Substitutions in an antibody against a clostridial IMP dehydrogenase

An arginine, set in a loop directly after two aspartates, marks the site studied here on inosine-5'-monophosphate dehydrogenase from Clostridia. The binder is an antibody Fv, and the target sequence may cover just one domain of the enzyme. Nothing is measured in a laboratory: the structures come from a prediction model, and every effect is called from its score for the interface.

Target: MILARDIMTTDVVVVHPDDRVGDVVQLFVQEGVTSAVVIDKEGKIKGIITDGDIMAAVRQRRPVFVDLFNSLFVLEDNNDLTTKVQFLTPRPVKDIMTRRVIAVGEDASIAEIAGLMTDHKIKQVPVVREGQLIGLVRRHDIVQAVARNAT

Starting antibody: VH: QVQLVQSGGEVKKPGASVKVSCKASGYTFTDYPISWVRQAPGQGLEWMGWIRPQYGDTNYEQKFQGRVTMTTDTSTGTAYMELRSLTSDDTAVYYCAREGRLTPLSWTDDVMDVWGQGTTVTVSS VL: DIQLTQSPDSLAVSLGERATINCKSSQSLLLEIKKKNQLAWYQQKPGQPPKLLIYWASTRESGVPDRFSGSGSGTDFTLTISSLQAEDVAVYYCQQYFSDPWTFGGGTKVDIK

Folding the sequences together gives this model.
Amino acid sequence: MILARDIMTTDVVVVHPDDRVGDVVQLFVQEGVTSAVVIDKEGKIKGIITDGDIMAAVRQRRPVFVDLFNSLFVLEDNNDLTTKVQFLTPRPVKDIMTRRVIAVGEDASIAEIAGLMTDHKIKQVPVVREGQLIGLVRRHDIVQAVARNAT
Amino acid sequence: QVQLVQSGGEVKKPGASVKVSCKASGYTFTDYPISWVRQAPGQGLEWMGWIRPQYGDTNYEQKFQGRVTMTTDTSTGTAYMELRSLTSDDTAVYYCAREGRLTPLSWTDDVMDVWGQGTTVTVSS
Amino acid sequence: DIQLTQSPDSLAVSLGERATINCKSSQSLLLEIKKKNQLAWYQQKPGQPPKLLIYWASTRESGVPDRFSGSGSGTDFTLTISSLQAEDVAVYYCQQYFSDPWTFGGGTKVDIK
Repeated sequence: MILARDIMTTDVVVVHPDDRVGDVVQLFVQEGVTSAVVIDKEGKIKGIITDGDIMAAVRQRRPVFVDLFNSLFVLEDNNDLTTKVQFLTPRPVKDIMTRRVIAVGEDASIAEIAGLMTDHKIKQVPVVREGQLIGLVRRHDIVQAVARNAT
Repeated sequence: QVQLVQSGGEVKKPGASVKVSCKASGYTFTDYPISWVRQAPGQGLEWMGWIRPQYGDTNYEQKFQGRVTMTTDTSTGTAYMELRSLTSDDTAVYYCAREGRLTPLSWTDDVMDVWGQGTTVTVSS
Repeated sequence: DIQLTQSPDSLAVSLGERATINCKSSQSLLLEIKKKNQLAWYQQKPGQPPKLLIYWASTRESGVPDRFSGSGSGTDFTLTISSLQAEDVAVYYCQQYFSDPWTFGGGTKVDIK
């Protein structure tokens, strides 16, 4: 039986809930990834942050209201991407991350993992042991394992 | 140069409170948590808790929960630790320490890399 | 809570000789995904605050002499002073920062024989 620990990658991009979103954006570019698992200092999963979460936070930005001399002014959102990224840069990851994470134990079967991916429409499943993140199973890892065992 | 400078020593009676200050300089105060650690005479080190100036949140060791309050003043770069209902067992040197090293790559080391000089608090009747 | 047990409690070493201090943790300090042990070593001289020597079990803090080295993983850790100098007379503490509350070992006093 092929298990999560047999096929998982341990080279997982991780971030911390209090990391700055701007630093996460730089990390995504540097590592060539679109997501990271959010863990606390004990390695417990707190969430997942994706480029989609970042883009959703950019789109949710409303026109800025400025109160000057007891008058309310609306600053127009000029759609300058640099300005929008700078507004997000100091925010903590925990403010925009996806908190609900579907993970498996290290002894989960490949079939169980594939079922979770299909049922929840997810591309990757974190692997935990005693509450600590130890790896990640991606869709590619399953396909590769199936291919190796078919030959 | 990164420095933490603490307030002077104090003598207190049992039942009183003490508030120790820790003035930070040489770095961006809000980027780093501050821990408080005490050391009774002839004894080892005892972690009391931390405060994060960026968010104002705290984490206290259970022994001190309900008796300690940690605060910061970000405009002056100063951390404070107040310990209430003092007993002779609270006689110690109290240290503040800066936690960790922020990196742009998302992970901080929660080691205490810079320490204040210590504040001696003596509780006697 | 994670308990740290240091041994020995005190140690006398001739100048230029090796000093070895052990720290044993009640549970693993290894953050497996990062492959980093969350253990630090501090030096404290009389009347002074502690000074960070080693973090991640084996990484020397900037400005710490090469004679100080840390080793070990999981639950068993060692601080070694390869050639004891007069200025190394101090109490040495290990500290875990894996889980709250943070805890220290009981300390090891190092003296010159």

Residues are numbered sequentially along each chain, without an antibody numbering scheme. Each design is made from the best design so far and compared with it.

Design 1. Heavy-chain p.Trp107Ile/p.Asp110Tyr changes two CDR-H3 residues. Trp107 rests against target His16, Ile39 and Lys41, while Asp110 forms a salt bridge with that lysine. The result is a large predicted loss, and the model cannot place the antibody reliably. Losing a broad ring or a charge pair could each be costly, but their effects cannot be separated here.

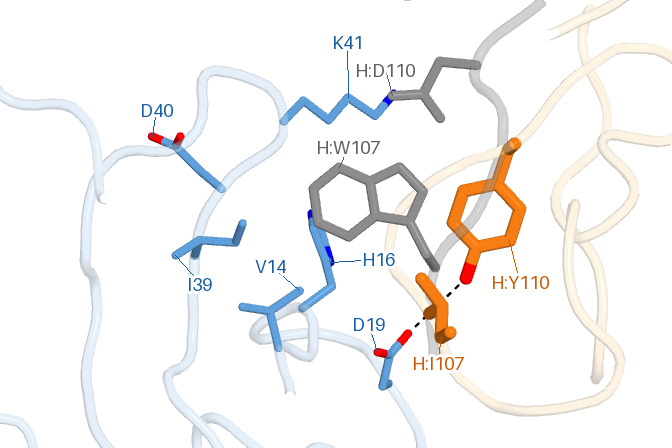
Heavy-chain p.Trp107Ile/p.Asp110Tyr near target His16, Ile39 and Lys41, with old side chains in gray, new ones in orange and target residues in blue. Dashes in these pictures mark polar contacts in a single prediction; the description keeps to bonds found in a majority of the models.

Design 2. Heavy-chain p.Ser106Gly removes a small CDR-H3 side chain that grazes target His16 and Asp19. This design is predicted to bind worse. Glycine brushes only Asp19, and heavy-chain Tyr55 loses its packing on target Pro92. The added flexibility may leave the loop less well organized.

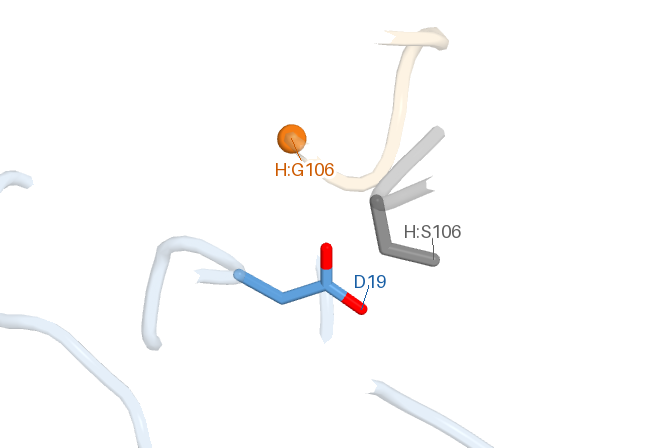
Heavy-chain p.Ser106Gly beside target Asp19, with the earlier antibody laid onto the new pose.

Design 3. Heavy-chain p.Tyr55Phe is paired with light-chain p.Lys34Leu. Tyr55, in CDR-H2, lies against target Pro92, and Lys34, in CDR-L1, against target Val14. Predicted binding is sharply reduced, with no dependable structure to inspect. Both substitutions remove a polar group, and either or both could be responsible.

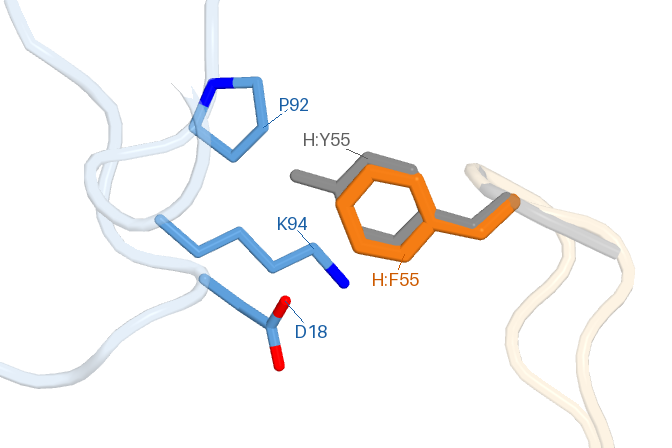
Heavy-chain p.Tyr55Phe laid onto the earlier pose, near target Asp18, Pro92 and Lys94.

Design 4. Light-chain p.Ile33Leu/p.Ser99Val alters CDR-L1 and CDR-L3. Ile33 sits on a hydrophobic patch of target Val12, Val14, Leu133 and Ile134, and Ser99 hydrogen-bonds to target Glu42. The pair is predicted to be very damaging, and the binding pose becomes uncertain. Valine cannot make the serine's hydrogen bond and leucine is shaped differently from isoleucine, so there are two plausible causes.

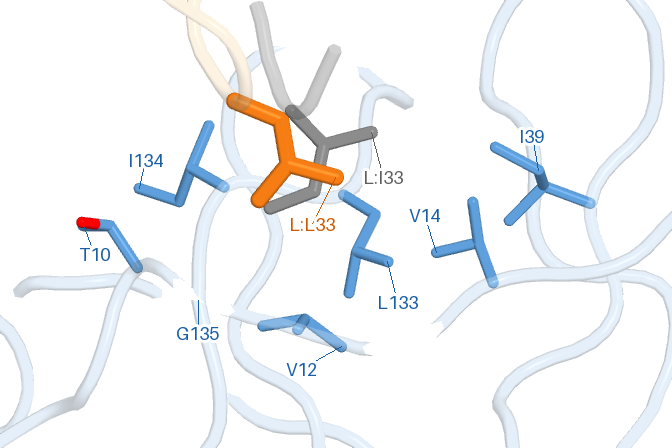
Light-chain p.Ile33Leu among target Val12, Val14, Leu133 and Ile134.

Design 5. Light-chain p.Phe98Tyr adds a hydroxyl to a CDR-L3 ring that packs against target Glu42. The design is far inferior by the score and yields no trustworthy pose. The hydroxyl may lack room or a hydrogen-bonding partner, although no modelled contacts are available to check this.

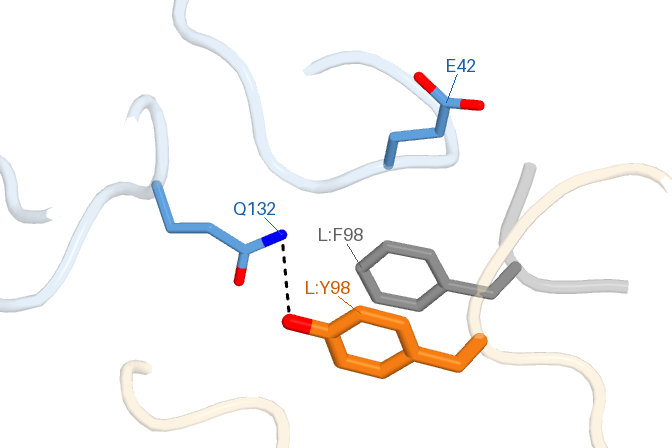
Light-chain p.Phe98Tyr near target Glu42 and Gln132.

Design 6. Light-chain p.Glu32Phe replaces a CDR-L1 glutamate that forms a salt bridge with target Arg129, packs on Gln132 and Ile134, and hydrogen-bonds to Gln132 through the backbone. Predicted binding is improved, and Phe32 is carried forward. The ring lies against target Arg129, Glu130, Gln132 and Ile134, and the backbone bond survives. Heavy-chain Pro104 also gains contact with target Asp23. Covering this strand surface with a ring is probably worth more than an exposed salt bridge, and it also removes a negative charge from the neighborhood of Glu130.

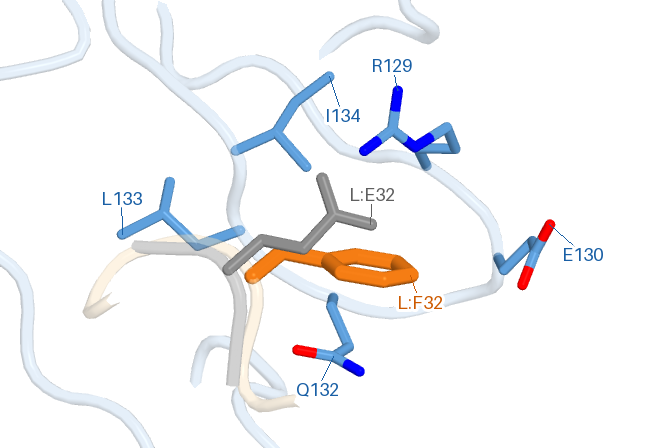
Light-chain p.Glu32Phe with target Arg129, Glu130, Gln132 and Ile134.

Design 7. Heavy-chain p.Glu99Asp shortens a CDR-H3 residue with no consistent target contact, while light-chain p.Ser99Ala removes the hydroxyl that bonds to target Glu42. Together they give a predicted loss. Alanine still touches Glu42 but has no hydrogen bond, and the aspartate remains out of contact. The missing bond is the visible explanation, though the heavy-chain substitution could also disturb its loop.

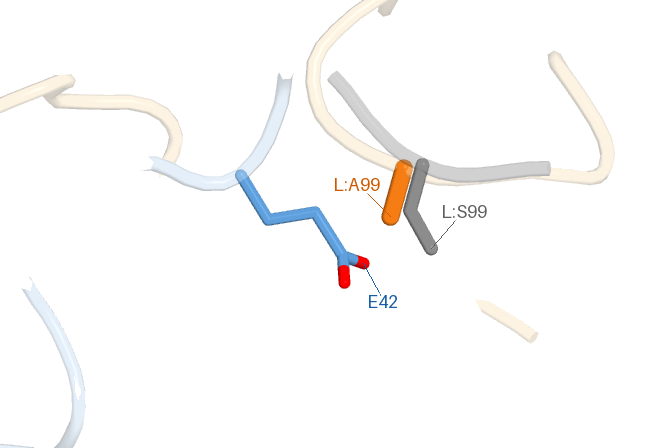
Light-chain p.Ser99Ala beside target Glu42.

Design 8. Heavy-chain p.Asp109His changes another CDR-H3 residue that makes no lasting contact with the target. It is predicted to be advantageous, so His109 joins Phe32 in the best design so far. The histidine only grazes target Lys41, but light-chain Asp100 now forms a salt bridge with that lysine. Heavy-chain Leu105 gains contact with target Gln26 and Trp107 with target Asp19, while Pro104 leaves target Asp23. The benefit looks indirect, perhaps from a resettled loop or from less negative charge facing an acidic site.

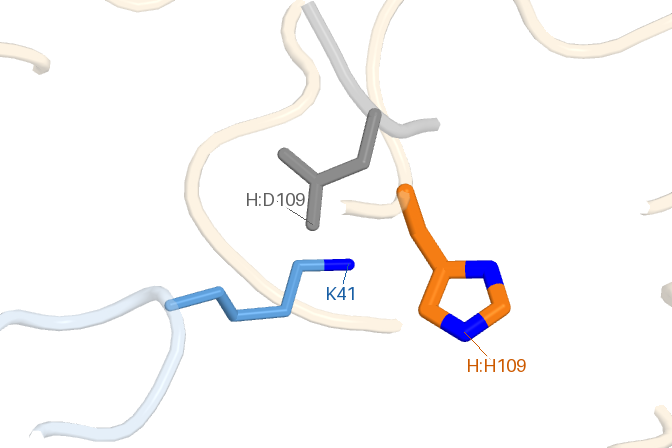
Heavy-chain p.Asp109His near target Lys41.

Design 9. Heavy-chain p.Thr103Glu puts a negative charge at a CDR-H3 position without a regular target partner. The design is inferior by the score, and the glutamate finds no partner either. Heavy-chain Tyr55 and Trp107 gain hydrogen bonds involving the backbone, to target Asp18 and His16 respectively. However, heavy-chain Leu105 leaves target Gln26, and the bridge from light-chain Asp100 to target Lys41 disappears. An extra acid may be unwelcome here, but these mixed changes do not settle the cause.

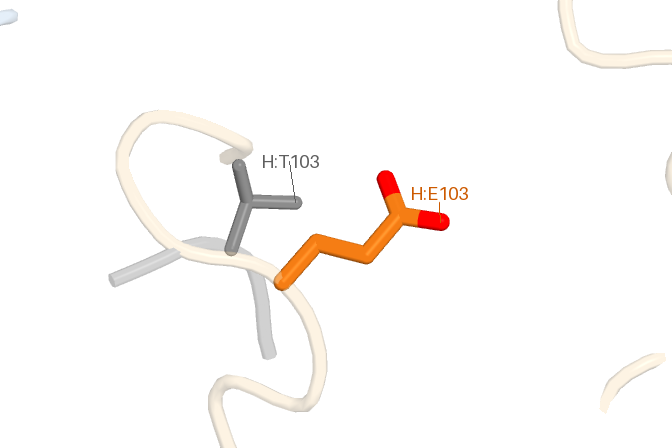
Heavy-chain p.Thr103Glu, with no target residue close enough to be drawn.

Design 10. Light-chain p.Leu30Phe enlarges a CDR-L1 residue whose link to the target is a backbone hydrogen bond with Gln132. Predicted binding is reduced. That bond remains, and the ring adds no packing of its own. Heavy-chain Leu105 trades target Asp23 for Gln30, and light-chain Asp100 loses its bridge to target Lys41. The bulk may nudge the antibody while offering nothing in return.

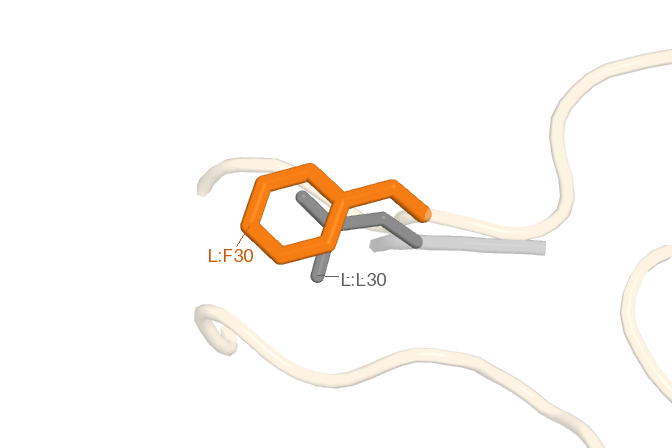
Light-chain p.Leu30Phe, with no target residue near enough to appear.

Design 11. Light-chain p.Ile33Leu now appears alone, at a position that packs on target Val12, Leu133 and Ile134. The antibody is predicted to bind much worse. Leucine touches the same residues, and the only contact lost is between heavy-chain Trp107 and target Asp19, so the contacts do not explain so large a drop. Isoleucine's exact shape may matter to the patch or to CDR-L1 itself. This substitution could therefore account for much of the loss in design 4.

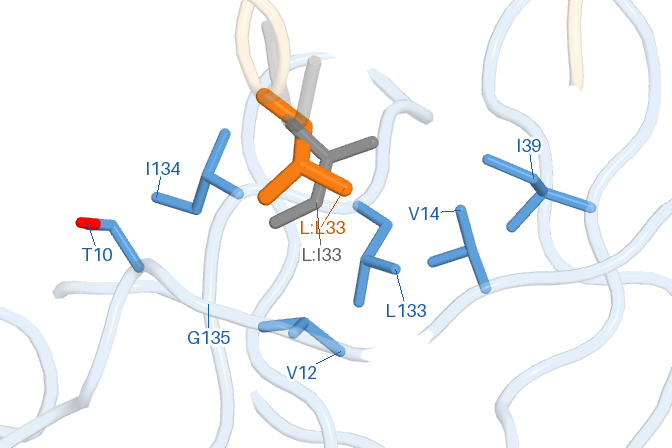
Light-chain p.Ile33Leu against target Val12, Leu133 and Ile134.

Design 12. Heavy-chain p.Arg101Tyr replaces a CDR-H3 arginine that forms a salt bridge with target Asp23 while lying close to the like charge of target Arg20. A large predicted loss follows. Tyrosine makes no steady contact, and heavy-chain Leu105 leaves target Gln26, although heavy-chain Asp110 gains a bridge to target Lys41. Pairing with Asp23 apparently outweighs any repulsion from Arg20.

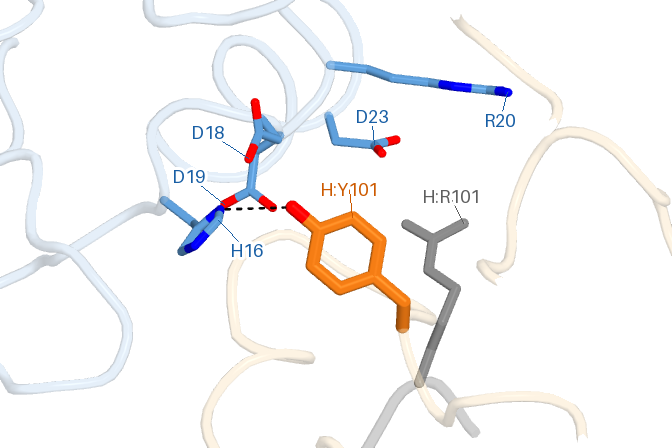
Heavy-chain p.Arg101Tyr near target Asp19, Arg20 and Asp23.

Design 13. Heavy-chain p.Ser106His is combined with light-chain p.Ser99Asp. In the best design so far, Ser106 hydrogen-bonds to target His16 and Asp19, and Ser99 to target Glu42. The combination is predicted to be severely damaging and leaves the pose unresolved. Aspartate could repel Glu42 and histidine could crowd the serine's place, but neither is tested alone.

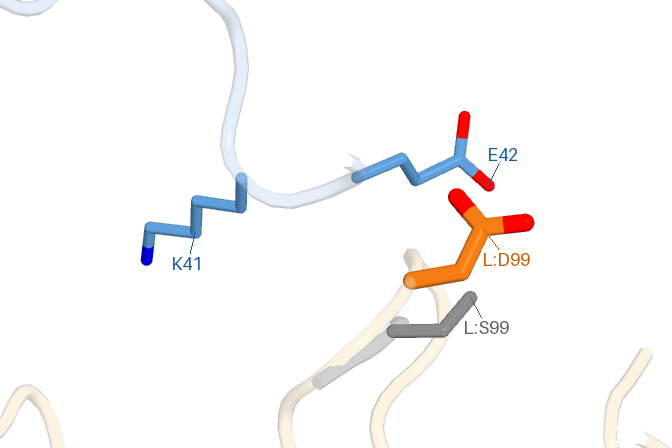
Light-chain p.Ser99Asp near target Lys41 and Glu42.

Design 14. Heavy-chain p.Arg52Ser/p.Leu105Phe changes CDR-H2 and CDR-H3. Arg52 forms a salt bridge with target Asp18, close to the positive Lys94, and Leu105 lies along the target helix at Asp23, Gln26 and Leu27. This design is predicted to bind worse. Serine makes no steady contact, while phenylalanine packs on Asp23, Leu27 and Gln30. Heavy-chain Tyr55 gains contact with target Asp18, and heavy-chain Asp57 pairs with target Lys94. These gains may fail to repay the lost arginine bridge, though the phenylalanine could share the blame.

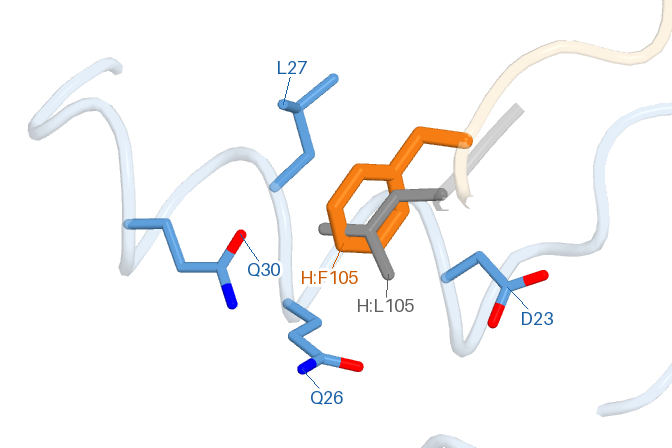
Heavy-chain p.Leu105Phe along target Asp23, Gln26, Leu27 and Gln30.

Design 15. Heavy-chain p.Leu105Tyr accompanies light-chain p.Ile33Val. Leu105 contacts target Asp23, Gln26 and Leu27, and Ile33 covers target Val12, Leu133 and Ile134. The design is greatly inferior by the score, with no reliable placement on the target. Valine may underfill a patch already sensitive to shape, or tyrosine may fit poorly against the helix.

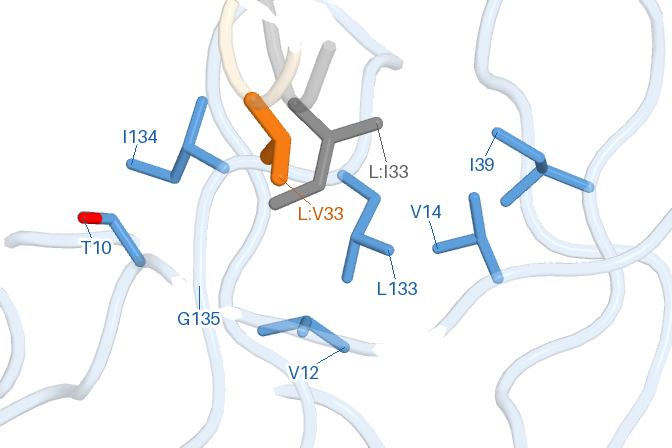
Light-chain p.Ile33Val laid onto the earlier pose, near target Val12, Leu133 and Ile134.

Design 16. Heavy-chain p.Trp107Ile comes with light-chain p.Phe98Asn. Trp107 now lies against target Asp18, Asp19 and Arg20, with a backbone hydrogen bond to Asp19, and Phe98 packs on target Glu42. Predicted binding is strongly reduced, and the model settles on no convincing pose. Both substitutions remove aromatic surface, a plausible cost that cannot be assigned to either one.

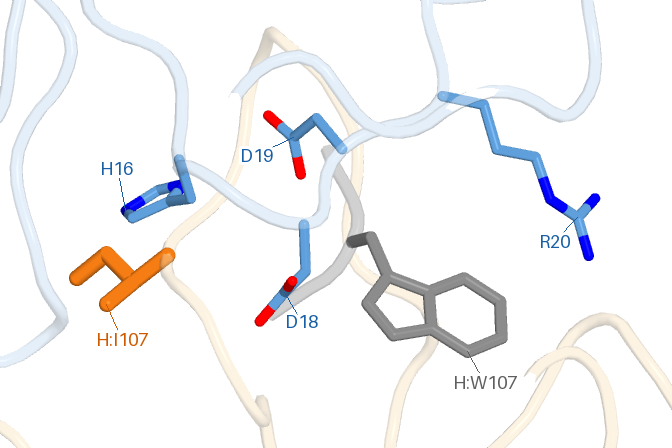
Heavy-chain p.Trp107Ile laid onto the earlier pose, beside target His16, Asp18, Asp19 and Arg20.

Design 17. Heavy-chain p.Gln54Ile/p.Gly100Pro replaces a CDR-H2 glutamine that touches and hydrogen-bonds to target Arg20, and a CDR-H3 glycine with no steady target contact. The pair gives a predicted gain and is kept. Isoleucine gives up the hydrogen bond but packs on Arg20 and Pro90, while Pro100 stays out of contact. Heavy-chain Tyr55 gains a bond to the backbone of target Asp18, and heavy-chain Pro104 reaches target Val15 and Asp19. Meanwhile, heavy-chain Leu105 leaves target Asp23 and Gln26, and Trp107 leaves target Asp19. Added nonpolar packing, a stiffer CDR-H3 or both may explain the gain.

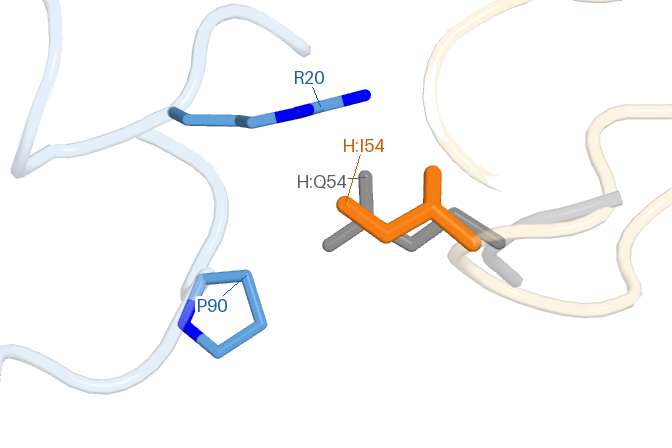
Heavy-chain p.Gln54Ile with target Arg20 and Pro90.

Design 17 is the best overall, carrying heavy-chain p.Gln54Ile/p.Gly100Pro/p.Asp109His and light-chain p.Glu32Phe. It is predicted to bind far better than the starting antibody, and its interface is modelled with confidence.

Final antibody: VH: QVQLVQSGGEVKKPGASVKVSCKASGYTFTDYPISWVRQAPGQGLEWMGWIRPIYGDTNYEQKFQGRVTMTTDTSTGTAYMELRSLTSDDTAVYYCAREPRLTPLSWTHDVMDVWGQGTTVTVSS VL: DIQLTQSPDSLAVSLGERATINCKSSQSLLLFIKKKNQLAWYQQKPGQPPKLLIYWASTRESGVPDRFSGSGSGTDFTLTISSLQAEDVAVYYCQQYFSDPWTFGGGTKVDIK

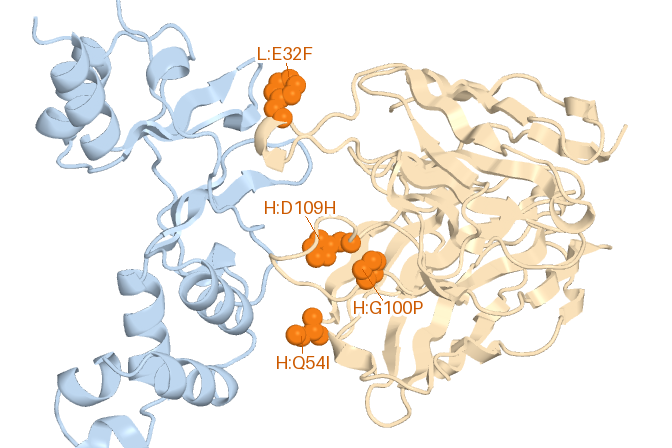
The whole final complex, with the target in pale blue, the antibody in pale orange and side chains that differ from the start as orange spheres.

The predictions favor closely fitted nonpolar side chains on the target's hydrophobic patch and neighboring strands: isoleucine at light-chain 33 over Val12, Val14, Leu133 and Ile134, and phenylalanine at light-chain 32 over Glu130, Gln132 and Ile134. In the final model, heavy-chain Trp107 covers target Val14, Val15, His16 and Ile39, heavy-chain Pro104 meets the helix at Asp23, Val24 and Leu27, and heavy-chain Ile54 lies on Arg20 and Pro90. The case for Trp107 and Ile54 rests on contacts and paired substitutions.

For the target's charged residues, the predictions favor arginine at heavy-chain 101 opposite Asp23 and, less certainly, at heavy-chain 52 opposite Asp18. Heavy-chain Asp31 and Asp110 pair with target Arg20 and Lys41, while target Glu42 appears best served by light-chain Phe98 and the small hydrogen-bond donor Ser99. Within CDR-H3, the predictions prefer histidine to aspartate at 109 and disfavor glutamate at 103 and glycine at 106. They also argue against a ring at light-chain 30 and against assuming that conservative substitutions are safe, since light-chain p.Ile33Leu and p.Phe98Tyr each cause a large predicted loss on their own.